# Designing a minibinder against an Mrr domain protein

The target was a type IV restriction endonuclease Mrr domain-containing protein from Alphaproteobacteria. Its site was a largely helical surface with hydrophobic and charged side chains.

Target sequence: MAQRPKPKTKTPVDYVKKVRRLNWDGLEALWTKIQERNTKGWAAGKAFEHLILRAFELSDVDVTWPYDVKLADQIVEQIDGMVQRDGLAALIEAKDYDANLNVEPLAKLRNQLLRRPSGVVGCAFSSKGFTDPAKTLAQYMSPQAILLWQQPEIGHLLTNTRDFKAALKKKHYWLLRTGSPDYDTRTDALP

Starting binder sequence: QRRRDENDDRAQDLEEIIEFLQSELRQARRRFSGGDRRGKRAIKRLQELLREVQRELRKARRR

The 63-residue binder laid two helices across target residues running from Val103 to Asn111 and from Pro133 to Met141. Below, residues numbered above 100 belong to the target and all others to the binder. Every structure and every verdict on binding here came from computation, not experiment. Each trial modified the best design so far, called the current lead, and was compared with it.

## Trial 1: E16G/E24K

In the first helix, Glu16 grazed Arg110 and Asn111, while Glu24 had no consistent target contact. The double replacement ranked far higher and became the current lead.

Lys24 hydrogen-bonded to the backbone of Ser142, and Gly16 only brushed Arg110. The new bond may explain the gain, although neither replacement was tested alone.

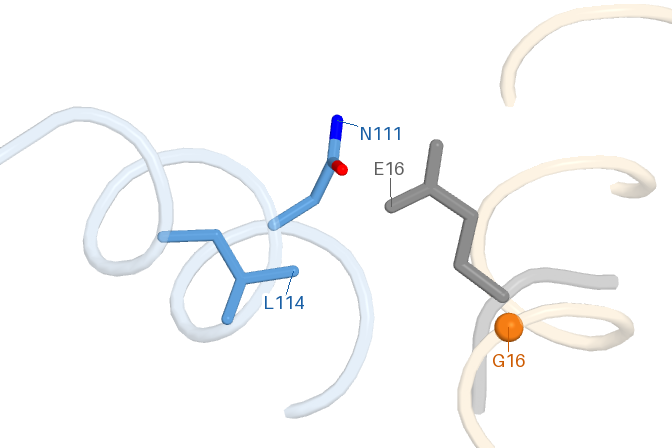
E16G near Asn111 and Leu114, with the old side chain in gray, the new residue in orange and target residues in blue. Dashes in these pictures mark polar contacts in a single prediction; the text follows the consensus of the predictions, so the two can differ.

## Trial 2: L49H

Leu49, in the second helix, rested against Pro133, Thr136 and Leu137. With histidine there, the design ranked far lower.

The variant could not be placed reliably on the target. A polar ring probably suited this largely hydrophobic patch poorly.

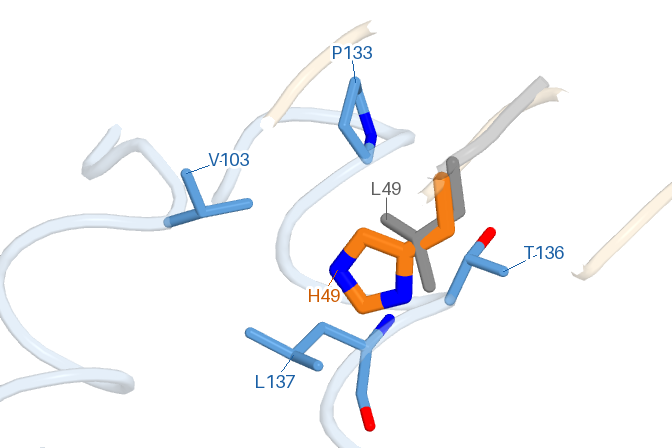
L49H laid onto the earlier design's pose, beside Val103, Pro133, Thr136 and Leu137.

## Trial 3: K24R/E56R

Lys24 bonded to the Ser142 backbone, while Glu56, in the second helix, hydrogen-bonded to Asn102 and touched Val103 near the like-charged Glu104. Two arginines left the ranking essentially unchanged and were not kept.

Arg24 preserved the backbone bond. Arg56 lay against Asn102 and formed a salt bridge with Glu104, perhaps only offsetting the lost hydrogen bond and Val103 contact.

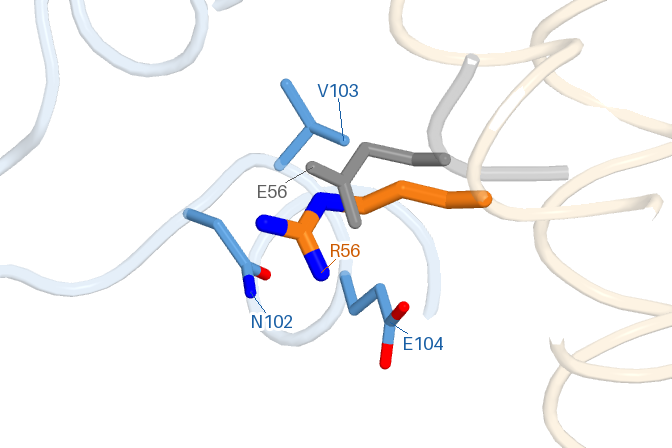
E56R beside Asn102, Val103 and Glu104.

## Trial 4: I17Q/F20W

On the first helix, Ile17 contacted Ala107, Arg110 and Leu137, and Phe20 met Arg110 and Met141. Replacing both was expected to hurt binding greatly.

Gln17 lost Arg110, Trp20 added Tyr140, and the hydrogen bond from Arg45 to Gln139 disappeared. New contacts from Leu21, Leu49 and Glu52 did not compensate. Burying a polar amide, accommodating a larger ring, or both may have been costly.

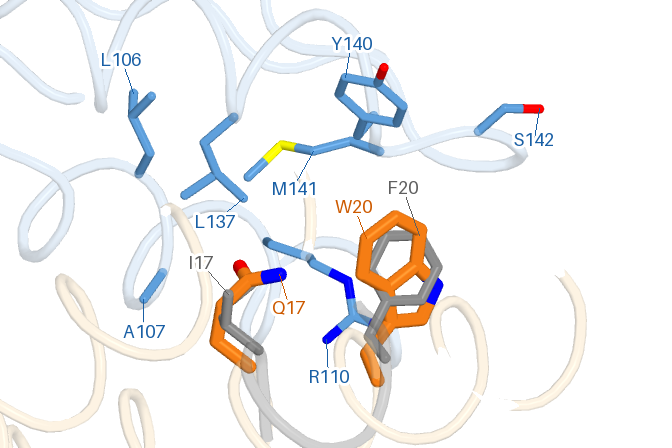
I17Q/F20W among Leu106, Ala107, Arg110, Leu137, Tyr140, Met141 and Ser142.

## Trial 5: I17R/R63A

Ile17 sat against Ala107, Arg110 and Leu137, and the terminal Arg63 formed a salt bridge with Glu104. This pair of replacements ranked far lower.

No dependable binding arrangement emerged. A positive charge in a hydrophobic spot beside Arg110 was a plausible cause, though removing the salt bridge may have contributed.

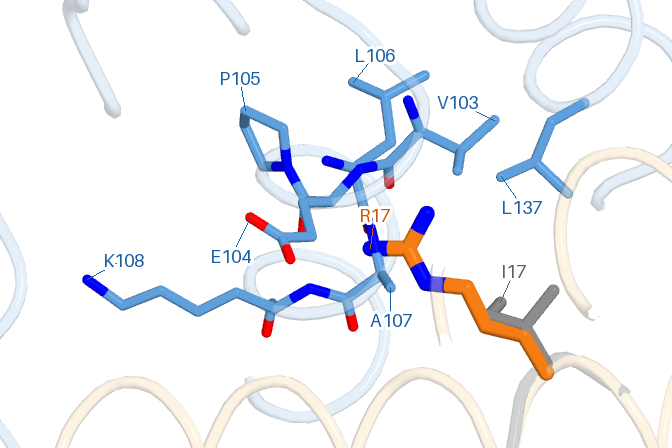
I17R superimposed on the earlier design's pose, near Val103, Glu104, Ala107, Lys108 and Leu137.

## Trial 6: F20W/R45Y

Phe20 touched Arg110 and Met141, and Arg45, in the second helix, hydrogen-bonded to Gln139. The variant fell far below the current lead.

Both new rings contacted Tyr140, but Trp20 lost Arg110, and the bonds to Gln139 and Ser142 vanished. Tryptophan had now appeared in two poor variants, suggesting excess bulk at position 20 without isolating it.

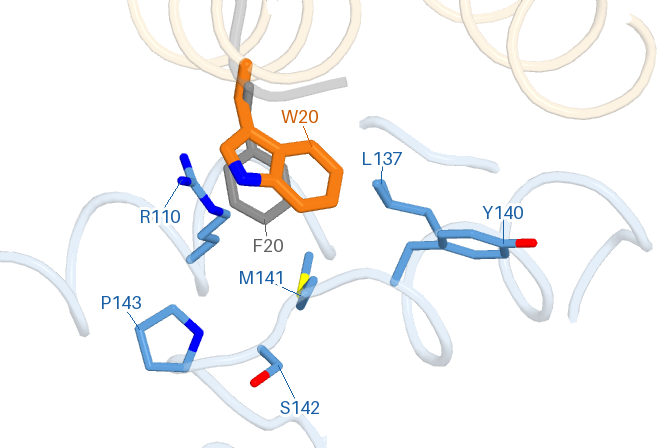
F20W with Arg110, Leu137, Tyr140, Met141, Ser142 and Pro143.

## Trial 7: K44L/R45E

Lys44 made no lasting target contact, whereas its neighbor Arg45 bonded to Gln139. These replacements were expected to help, and both entered the current lead.

Glu45 lay against Tyr140 and hydrogen-bonded to it. Ala42 also reached Tyr140, and Leu21 reached Leu137. Because Leu44 stayed off the target, Glu45 seemed the likelier contributor, although leucine could have stabilized the helix.

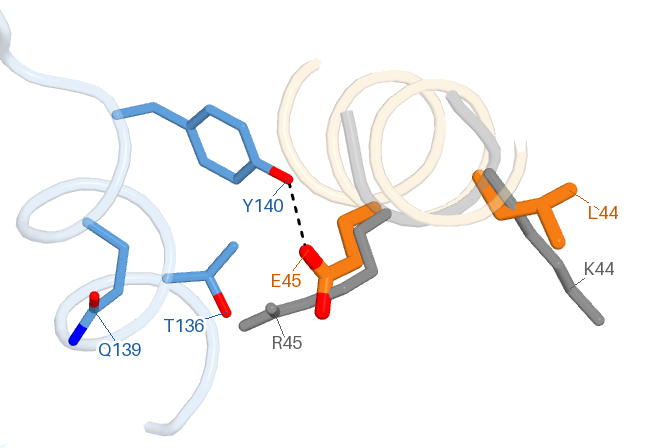
K44L/R45E near Thr136, Gln139 and Tyr140.

## Trial 8: L14V/L21A

Two leucines of the first helix were shortened: Leu14, which touched Glu104, and Leu21, which touched Leu137. The ranking dropped sharply.

The binder's placement became uncertain. Smaller side chains may have left gaps, and valine favors helices less than leucine does, but the two replacements' effects could not be separated.

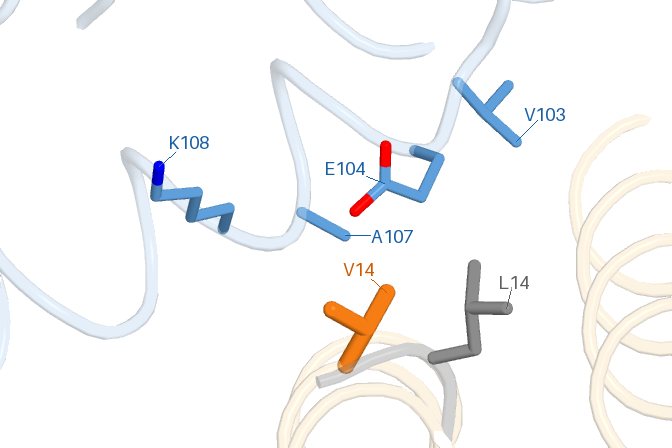
L14V laid onto the earlier design's pose, beside Val103, Glu104, Ala107 and Lys108.

## Trial 9: R10H

Arg10, early in the first helix, leaned on Glu104 and formed a salt bridge with it. Histidine ranked about level, so arginine stayed.

His10 still touched Glu104 and hydrogen-bonded to it, apparently an adequate substitute for the charge pair.

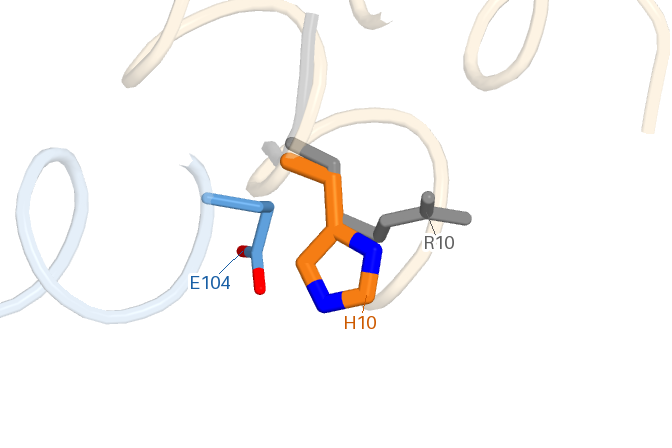
R10H beside Glu104.

## Trial 10: I17M

Methionine replaced Ile17 at its seat against Ala107, Arg110 and Leu137. The design ranked higher and became the current lead.

Met17 retained those partners and added Met141. Elsewhere, Glu45 gained Thr136 and Glu56 lost Val103. The longer, flexible side chain probably filled the hydrophobic space more fully.

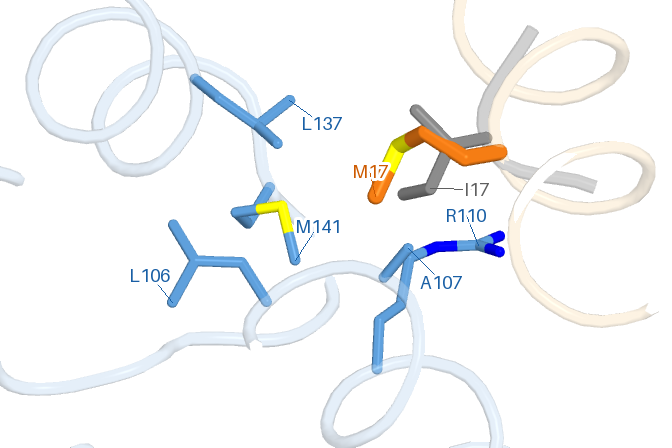
I17M among Leu106, Ala107, Arg110, Leu137 and Met141.

## Trial 11: K24V/E45F

Lys24 bonded to the Ser142 backbone, while Glu45 touched Thr136 and hydrogen-bonded to Tyr140. Making both hydrophobic was expected to hurt considerably.

Phe45 still met Thr136 and Tyr140, but Val24 left the target, and neither side chain could hydrogen-bond. Met17 also lost Met141, and Ala42 lost Tyr140. The polar bonds may have held this end of the interface in place.

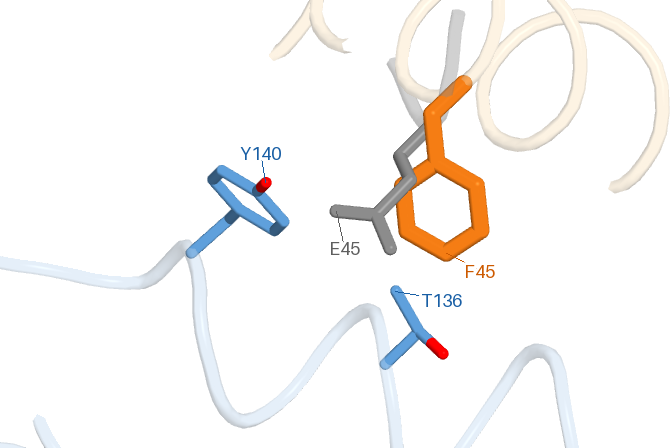
E45F beside Thr136 and Tyr140.

## Trial 12: R10K/K59E

Arg10 paired with Glu104, and Lys59, late in the second helix, had no regular target partner. The ranking hardly moved, and neither replacement was adopted.

Lys10 touched Glu104 without a salt bridge, and Glu59 remained unengaged. Asp13 approached the like-charged Glu104, while Glu56 regained Val103. The bridge therefore appeared dispensable.

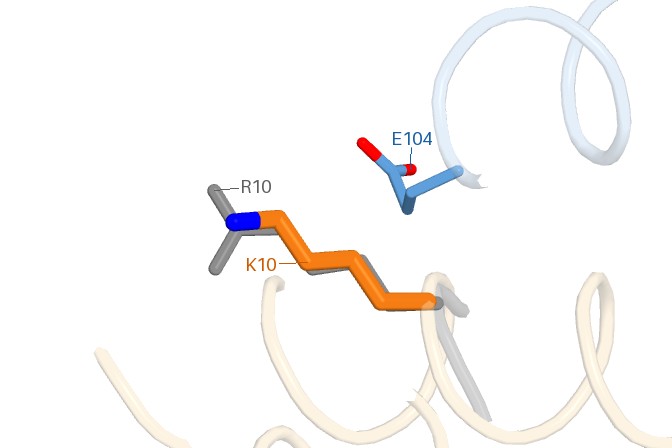
R10K next to Glu104.

## Trial 13: Q12F

Gln12, in the first helix, had no persistent contact with the target. Phenylalanine made no appreciable difference and was set aside.

Its ring merely skimmed Asn111, probably too peripheral to bury much surface.

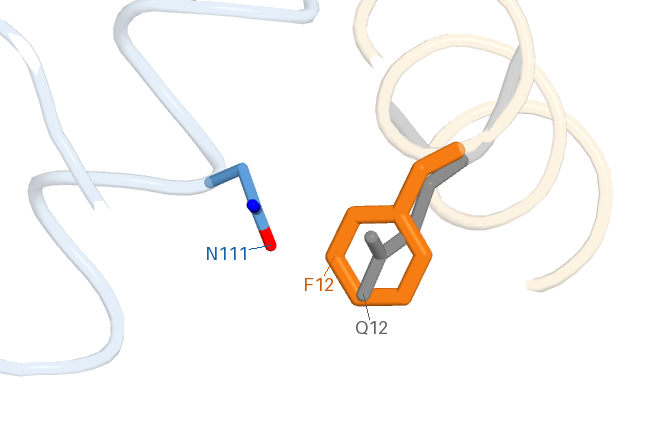
Q12F near Asn111.

## Trial 14: L49D

Leu49 by now contacted Tyr140 as well as Pro133, Thr136 and Leu137. Aspartate in its place ranked far lower.

As with histidine, the modelled complex was unreliable. A short, charged side chain would likely lose hydrophobic contact and be costly to remove from water.

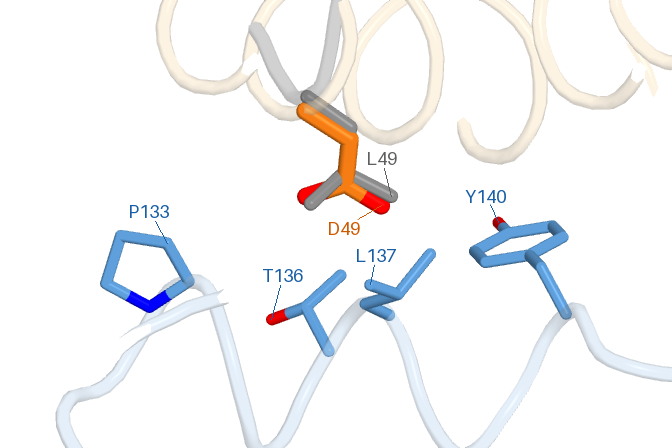
L49D superimposed on the earlier design's pose, with Pro133, Thr136, Leu137 and Tyr140.

## Trial 15: D8A

Asp8 lay in the first helix, outside the interface. The alanine variant ranked alongside the current lead, which was retained.

Ala8 also stayed clear of the target. Asp13 drew near Glu104 and Arg10 lost its salt bridge, again suggesting that the bridge mattered little.

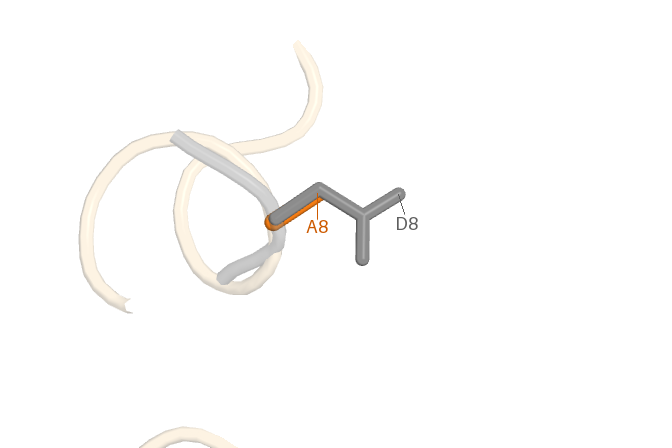
D8A, with no target residue close enough to be drawn.

## Trial 16: A60V

Ala60, near the end of the second helix, had no stable target contact. Valine was expected neither to help nor to hurt and was not carried forward.

Val60 only just reached Glu104, presumably too lightly to matter.

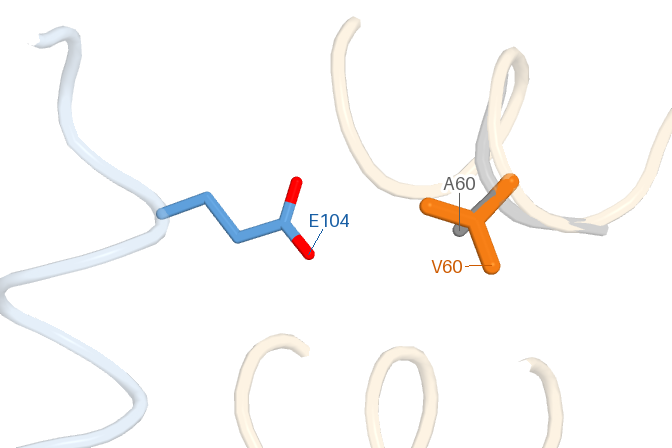
A60V near Glu104.

## The final design: E16G/I17M/E24K/K44L/R45E

The best design combined the replacements from trials 1, 7 and 10. It ranked far higher than the start, and its interface was predicted with confidence.

Final sequence: QRRRDENDDRAQDLEGMIEFLQSKLRQARRRFSGGDRRGKRAILELQELLREVQRELRKARRR

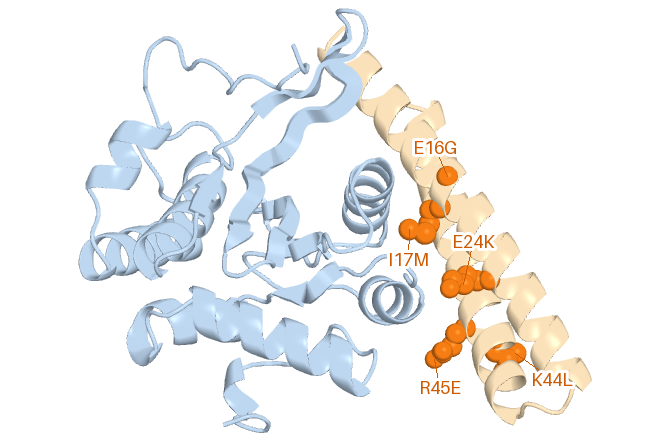
The final complex, with the target in pale blue, the binder in pale orange and side chains that differ from the start as orange spheres.

## What this target wants from a binder

The predictions favored a hydrophobic center. Methionine outranked isoleucine at position 17, spanning Ala107, Arg110, Leu137 and Met141, while Leu49 covered Pro133, Thr136, Leu137 and Tyr140. Single replacements supported both choices. Leu14, Phe20, Leu21, Leu46 and Val53 extended this surface, though none was tested alone.

Beside that center, the predictions favored hydrogen bonds: lysine or arginine at position 24 for the Ser142 backbone, and glutamate at 45 for Tyr140. This evidence came from paired replacements, so the contributions of Gly16 and Leu44 remained unresolved. Adjusting charge pairs around Glu104 or altering peripheral positions 8, 12, 59 and 60 offered little.

The predictions argued most directly against polar or charged residues at position 49. With less certainty, they also disfavored such residues at 17, tryptophan at 20, shortening both Leu14 and Leu21, and trading the hydrogen bonds at 24 and 45 for hydrophobic side chains.